# Minibinder replacements against an MT1864/Rv1816-like regulator

The target is an HTH-type transcriptional regulator MT1864/Rv1816-like C-terminal domain-containing protein from Actinomycetes.

Target sequence: MRQEGFTRLAHRLAEVRPSADPVRDLTALVSAYLGNALEHPDLYRVMFDANFEPEDAKAADDTLEYLVQAAERGRRDGRYREDVVALELATQSWAIAHGVVSLVANGPLPRGTLDHGAALLTALFVSVGDQPRRCHRSVRRGWRLPA

Starting minibinder, 83 residues: LVDFLFSDGFDVNFGDLSDADMDALEDVQDEMLAAYNADPSSEEARDNLFKVYDVLVRAYEAAGEDLKYIRNAQDRLRDEYSR

The two are predicted to dock like this:
């Protein structure tokens, strides 16, 4: 069940087509994460059960790797500072996604709260060196939630 | 499309580009990059990608945006070509 959840997420993330803009791409990956969680809320809940097995950790790591690769492109390409650790930025982006969807899908806040995800990503990416105007444009172009 | 943007001595005022204009230029970048990645031996695809990079440098410079990203992209393409 938990492996099925991560397998579906990995397929969803693999469908995100790369662009020339790594900030847009990382945003699109976060949006795919949110869309998967909203479409499969029961699987999403099981994926974060406290009883992780070694094979479940591997599946989670493989999923996170999509975000790590986009974050590393952003660092390498000069959008983020050179001292940025791609794993940390990817983990922070994932934490934002998880927090926002958890407050909405299984919590008290309305669906409109999901849009805070875009604002939070913009703030995060600027904090690690992206220029505000370009970042806002990149996040706007990458942020795509299902209707 | 790239040829249209750079042909005929077309005088573009890069200081007046809107966010929509920047989106359109970046869409052209995506198209040219995809064509190059599909056939890296194509001189036309490579030359088109260099052309769009040159325009983006001017557009970002006029907008006061950081040029590191686009100059890194230019450098990577030069390195690949010189091999």
């Amino acid at each position: 069940m938990r492996q099925e959840g991560f397998t579906r997420l990995a397929h969803r993330l693999a469908e995100v087509r790369p662009s020339a803009d790594p900030v847009r791409d990382l945003t699109a990956l976060v949006s795919a994460y949110l869309g998967n969680a909203l479409e499969h809320p029961d699987l999403y809940r099981v994926m974060f059960d406290a009883n992780f097995e070694p094979e479940d950790a591997k599946a989670a790591d493989d999923t996170l790797e999509y975000l790590v690769q986009a974050a590393e492109r952003g660092r390498r390409d000069g959008r983020y500072r050179e001292d940025v650790v791609a794993l940390e930025l990817a983990t922070q982006s994932w934490a934002i996604a998880h927090g926002v969807v958890s407050l909405v899908a299984n919590g008290p806040l309305p669906r409109g709260t999901l849009d805070h995800g875009a604002a939070l990503l913009t703030a995060l990416f600027v904090s690690v060196g992206d220029q505000p105007r370009r970042c806002h444009r990149s996040v706007r172009r990458g942020w795509r939630l299902p209707a | 499309l790239v040829d249209f943007l750079f042909s005929d001595g077309f005088d573009v005022n890069f200081g007046d580009l809107s966010d929509a204009d920047m989106d359109a230029l970046e869409d052209v970048q995506d198209e040219m990059l995809a064509a190059y990645n599909a056939d890296p031996s194509s001189e036309e695809a490579r030359d088109n990608l260099f052309k769009v990079y040159d325009v983006l440098v001017r557009a970002y410079e006029a907008a006061g945006e950081d040029l590191k990203y686009i100059r890194n992209a230019q450098d990577r393409l030069r390195d690949e070509y010189s091999r």

All structures and binding effects here are inferred by computation, not measured.

Binder helix 2 presents Asp19, Asp23, Glu26 and Asp27 to a target helix bearing Arg133, Arg137, Arg140 and Arg141. Further along, binder Gln29, Asp30 and Leu33 meet the target loop around Ala20. Binder Tyr60, in helix 3, rests on target Arg134, and the binder's loop residue Glu65 pairs with target Arg137. Binder helix 4 brings Tyr69, Asn72 and Arg76 to target Asp77.

Each mutant is compared with its parent, the best design so far.

## 1. Position 72

With tyrosine in place of Asn72, the mutant is a weaker predicted binder than the parent. Asparagine hydrogen-bonds to the backbone of target Asp77, whereas tyrosine only leans against that residue. The ring apparently does not repay the lost bond, and the parent stays.

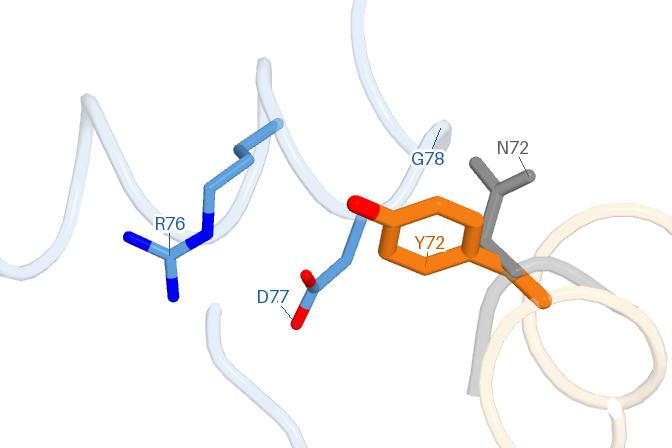
Tyrosine (orange, new) in place of binder Asn72 (gray, old), with target Arg76, Asp77 and Gly78 in blue. Throughout, dashed lines are the polar contacts of just the one model drawn; a bond that most other predictions lack is treated as absent in the text.

## 2. Positions 66 and 68

Once leucine is put in place of Asp66 and tyrosine in place of Lys68, the modelled interaction is severely undermined. The original residues only graze the target, Asp66 at Gln131 and Arg134, Lys68 at Gly78. The mutant cannot be placed reliably and is dropped. Such light contacts do not explain the loss.

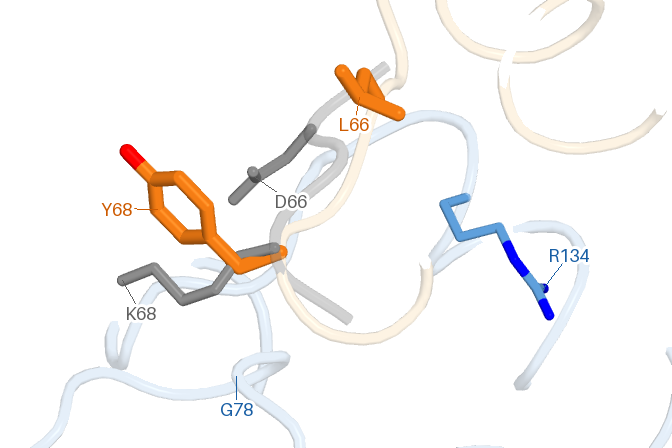
Leucine and tyrosine in place of binder Asp66 and Lys68, with target Gly78 and Arg134.

## 3. Positions 29 and 65

Arginine in place of Gln29, with glycine in place of Glu65, seems to hurt predicted binding badly. Gln29 lies against target Ala20, while Glu65 touches target Gln131 and pairs with Arg137. No dependable complex emerges, so the parent stands. Adding a cation while removing an acid may suit this arginine-rich surface poorly.

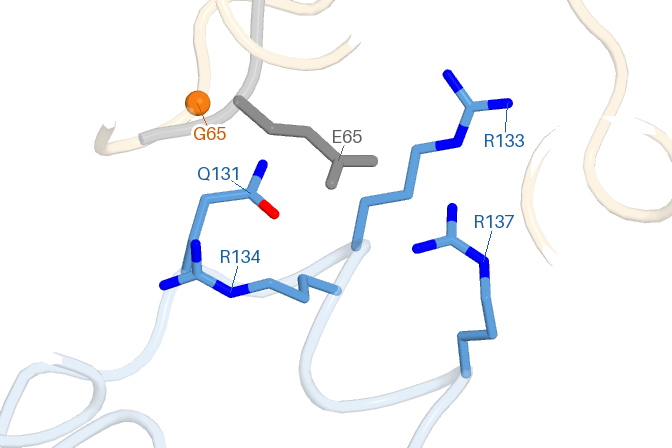
Glycine in place of binder Glu65, with target Gln131, Arg134 and Arg137.

## 4. Position 30

The mutant with tryptophan in place of Asp30 is predicted to be a far weaker binder. Aspartate touches target Ser19, hydrogen-bonds to the Ala20 backbone and forms a salt bridge with Arg24. A bulky neutral ring probably cannot reproduce that arrangement. The mutant finds no convincing fit and is discarded.

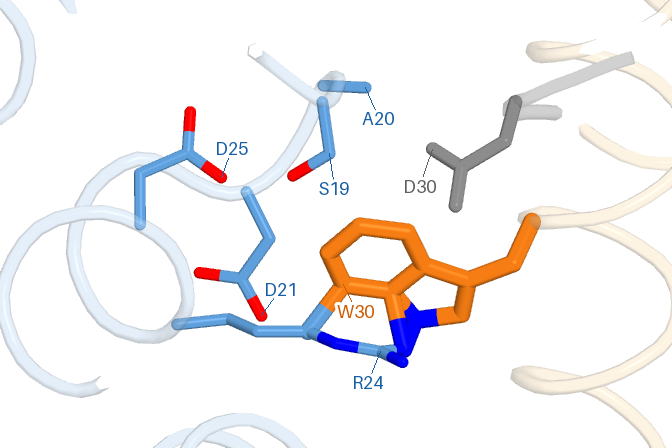
Tryptophan in place of binder Asp30, with target Ser19, Ala20 and Arg24.

## 5. Positions 69 and 72

With arginine in place of Tyr69 and leucine in place of Asn72, the computed interaction is greatly weakened. Tyr69 bonds to the backbone of target Ala20 and nestles against Pro22, Asp77 and Arg79. The mutant's placement is uncertain, but arginine may be repelled by target Arg79, and leucine lacks asparagine's hydrogen-bonding amide. Neither is kept.

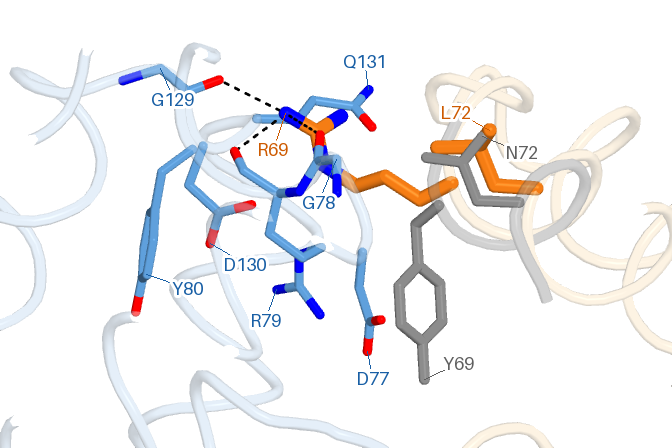
Arginine and leucine in place of binder Tyr69 and Asn72, with target Asp77, Gly78 and Arg79.

## 6. Positions 26 and 33

Lysine in place of Glu26, plus isoleucine in place of Leu33, appears very damaging to predicted binding. Glu26 sits near the like-charged target Asp21 but pairs with Arg137 and Arg141, and Leu33 covers target Ala20. No trustworthy complex results, and the parent remains. Charge reversal beside the arginines is a plausible cause, though it is not isolated.

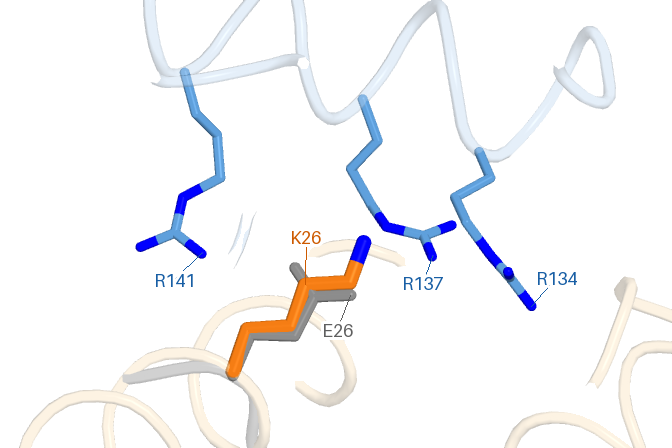
Lysine in place of binder Glu26, overlaid on the parent's pose, with target Arg134, Arg137 and Arg141.

## 7. Position 73

Lysine in place of Ala73 makes a stronger predicted binder. Alanine has no lasting contact, whereas lysine reaches from helix 4 to hydrogen-bond with the backbone of target Ala20. That bond seems to outweigh the lost contact between binder Tyr60 and target Arg134. This mutant becomes the parent.

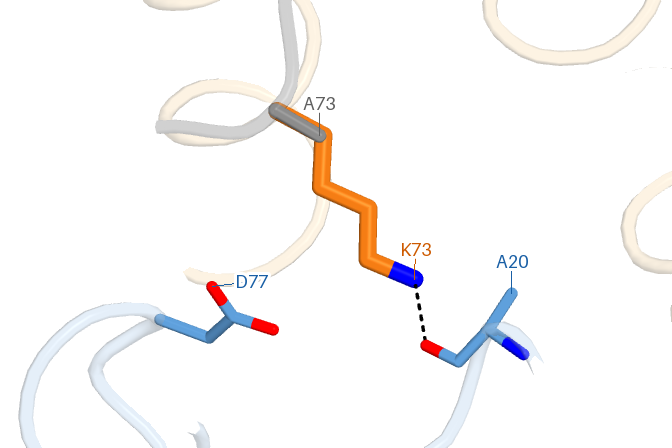
Lysine in place of binder Ala73, with target Ala20 and Asp77.

## 8. Positions 30 and 33

Once glutamate stands in place of Asp30 and arginine in place of Leu33, the modelled interaction is undermined. Glutamate keeps the bond to target Ala20 but loses the Arg24 salt bridge, and arginine gives up leucine's contact with Ala20. Binder Glu26 also loses its salt bridges, although binder Asp19 gains one with target Arg137. The longer side chains may shift helix 2, and neither is retained.

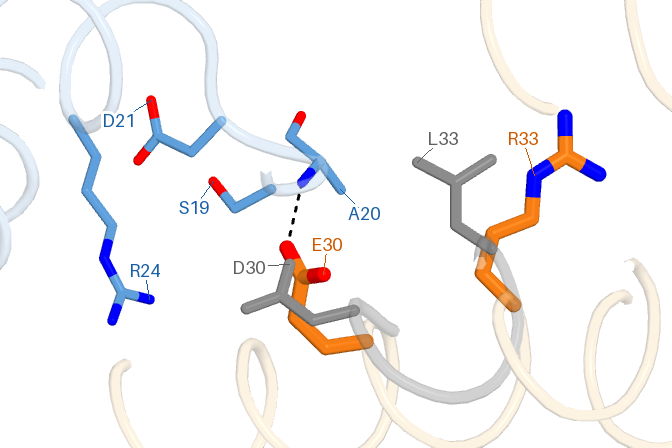
Glutamate and arginine in place of binder Asp30 and Leu33, with target Ser19, Ala20 and Arg24.

## 9. Positions 65 and 69

Glycine in place of Glu65, with lysine in place of Tyr69, seems to hurt computed binding greatly. In this parent both original residues touch target Arg134, and Glu65 pairs with both Arg134 and Arg137. The mutant has no reliable placement and is set aside. Losing the acid, losing the ring and adding positive charge could all contribute.

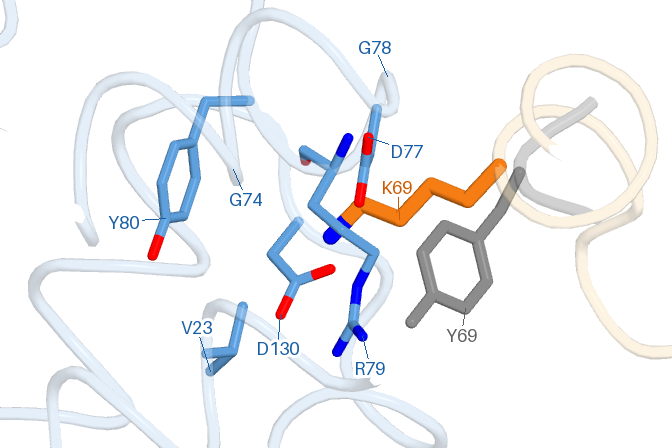
Lysine in place of binder Tyr69, overlaid on the parent's pose, with target Asp77, Gly78 and Arg79.

## 10. Positions 33 and 69

With alanine in place of Leu33 and asparagine in place of Tyr69, the mutant is a weaker predicted binder. Asparagine still touches target Asp77 and Arg79, and hydrogen-bonds to Arg134 and the Asp77 backbone. However, both positions let go of target Ala20, and position 69 leaves Pro22. The looser hold on that loop may explain the decline. The parent stays.

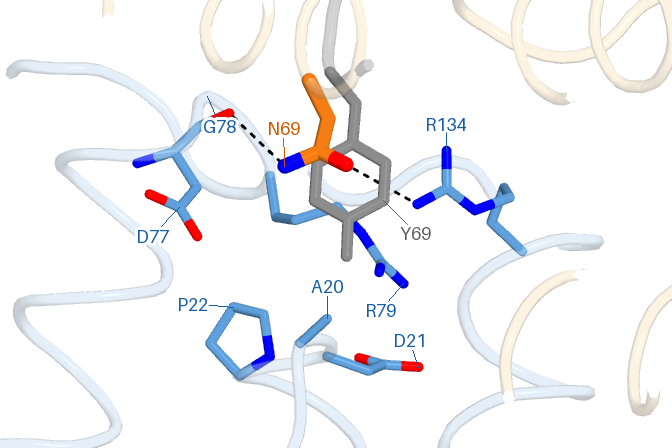
Asparagine in place of binder Tyr69, with target Ala20, Pro22, Asp77, Arg79 and Arg134.

## 11. Position 76

Putting glutamine in place of binder Arg76 weakens the modelled interaction. The arginine pairs with target Asp77 despite lying near the target's own Arg76, while glutamine makes no persistent contact. Binder Lys73 switches from target Ala20 to Asp77, apparently without making up the loss. Arginine is retained.

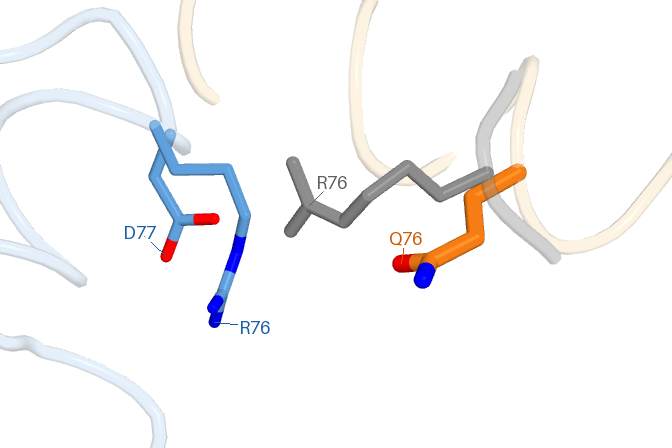
Glutamine in place of binder Arg76, with target Arg76 and Asp77.

## 12. Positions 63 and 69

Glutamate in place of Ala63, with leucine in place of Tyr69, appears to cost much of the predicted binding. Ala63 hydrogen-bonds through its backbone to target Arg133. The mutant's position is unresolved, but leucine lacks tyrosine's hydroxyl and probably forfeits the bond to target Ala20. Glutamate may contribute too, and both are dropped.

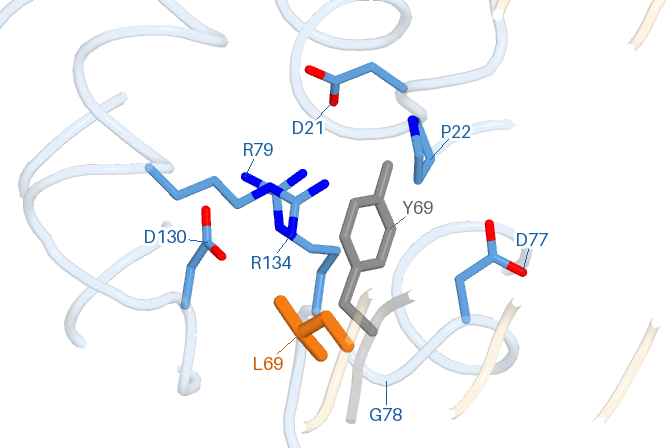
Leucine in place of binder Tyr69, with target Pro22, Asp77, Arg79 and Arg134.

## 13. Positions 1 and 22

Aspartate in place of Leu1 and phenylalanine in place of Met22 give a stronger predicted binder. Position 1 has no stable target contact either way. Methionine only brushes target Arg137, whereas phenylalanine settles against it, as aromatic rings often do with arginine. Binder Asp19 and Tyr60 gain contact with target Arg137 and Arg134 respectively, while binder Glu26 loses its bridge to Arg137. Both replacements enter the parent, their effects unseparated.

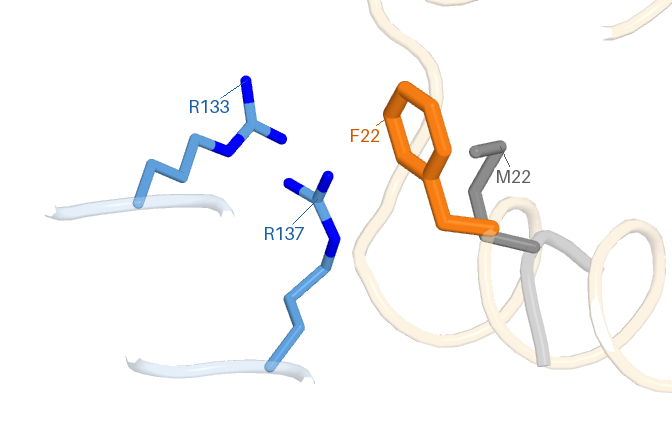
Phenylalanine in place of binder Met22, with target Arg133 and Arg137.

## 14. Positions 12 and 25

Once leucine is in place of Val12 and isoleucine in place of Leu25, the computed interaction is strengthened. Neither position steadily touches the target, before or after. Binder Asp30 now rests on target Ser19, and binder Arg76 on target Asp77, suggesting an indirect adjustment of the fit. The pair is carried forward.

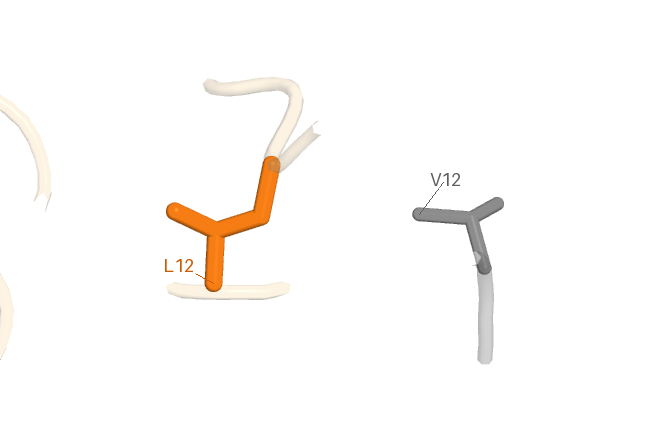
Leucine in place of binder Val12, with the old binder overlaid on the new pose and no target residue near enough to draw.

## 15. Position 13

Aspartate in place of Asn13 seems to matter little for predicted binding. Neither side chain engages the target from this loop. Binder Tyr69 and Arg76 lose their close packing against target Pro22 and Asp77 respectively, with no evident cost. The parent is unchanged.

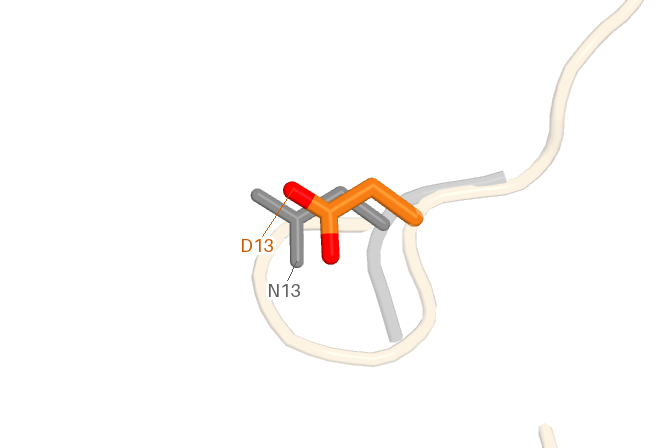
Aspartate in place of binder Asn13, with no target residue near enough to draw.

## 16. Position 73

Phenylalanine in place of Lys73 makes a far weaker predicted binder. The bond to the target Ala20 backbone disappears, and the ring finds no steady partner. Binder Asp66 also loses a salt bridge to target Arg134, and binder Arg76 its packing against target Asp77. Together with the alanine comparison, this suggests a need for both reach and a hydrogen-bond donor. Lysine stays.

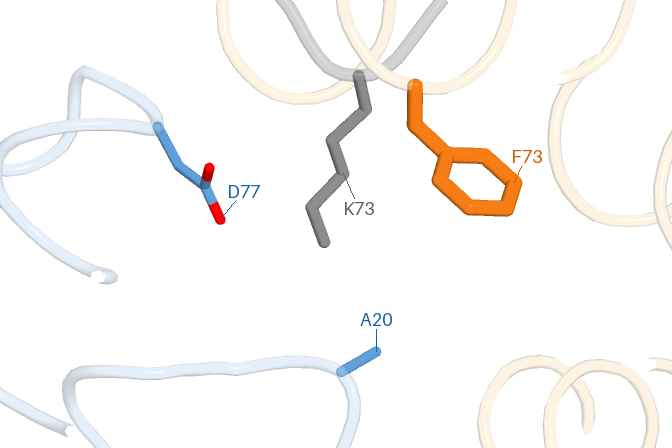
Phenylalanine in place of binder Lys73, with target Ala20 and Asp77.

## 17. Position 65

With tyrosine in place of Glu65, the modelled interaction is preserved at about the parent's level. Glutamate's salt bridges give way to a ring lying against target Gln131, Arg134 and Arg137, with a hydrogen bond to Arg137. Binder Asp19 gains a bridge to that arginine, while binder Asp66 and Tyr69 lose contacts with target Arg134. Gains and losses appear to balance, and glutamate is kept.

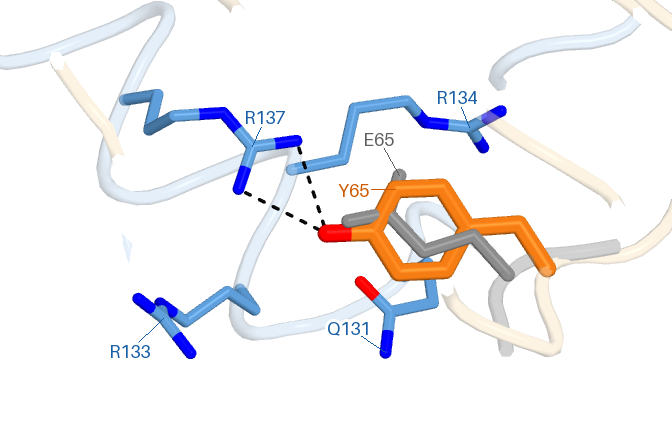
Tyrosine in place of binder Glu65, with target Gln131, Arg134 and Arg137.

## The resulting design

The best design is mutant 14, which carries Asp1, Leu12, Phe22, Ile25 and Lys73 and is predicted to bind far better than the start.

Final sequence: DVDFLFSDGFDLNFGDLSDADFDAIEDVQDEMLAAYNADPSSEEARDNLFKVYDVLVRAYEAAGEDLKYIRNKQDRLRDEYSR

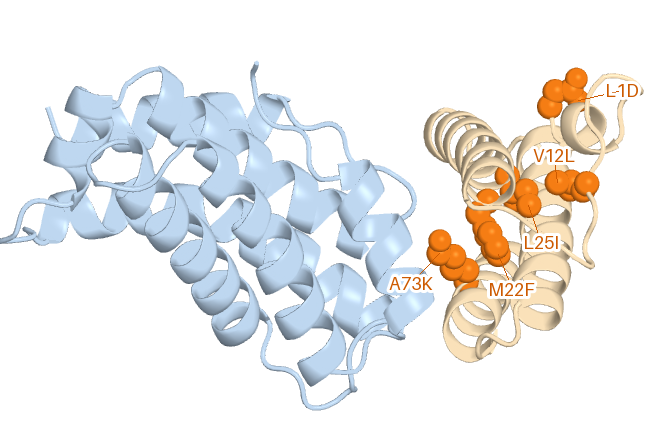
The final complex, with the target pale blue, the binder pale orange and side chains that differ from the start as orange spheres.

## What this target wants

The predictions favor acids facing the target's arginine-rich helix: binder Asp23, Glu26 and Asp27 at target Arg141, and binder Glu65 and Asp66 at target Arg134. Aromatic rings also fit against target Arg137, with binder Phe22 part of an improving pair and Tyr65 about as good as glutamate.

They also favor hydrogen bonds to the target Ala20 backbone from a short acid at binder position 30, tyrosine at 69 and lysine at 73, with Leu33 alongside. Target Asp77 is best served by the binder's Asn72 amide and Arg76 charge. Positions away from the interface can help as well, as 12 and 25 do together.

The predictions disfavor the bulky rings tried at binder positions 30, 72 and 73, and neutral glutamine at 76. Every mutant that replaces Tyr69 or Leu33, reverses the charge at 26 or puts glycine at 65 also fares worse, though each carries a second replacement that may share the blame.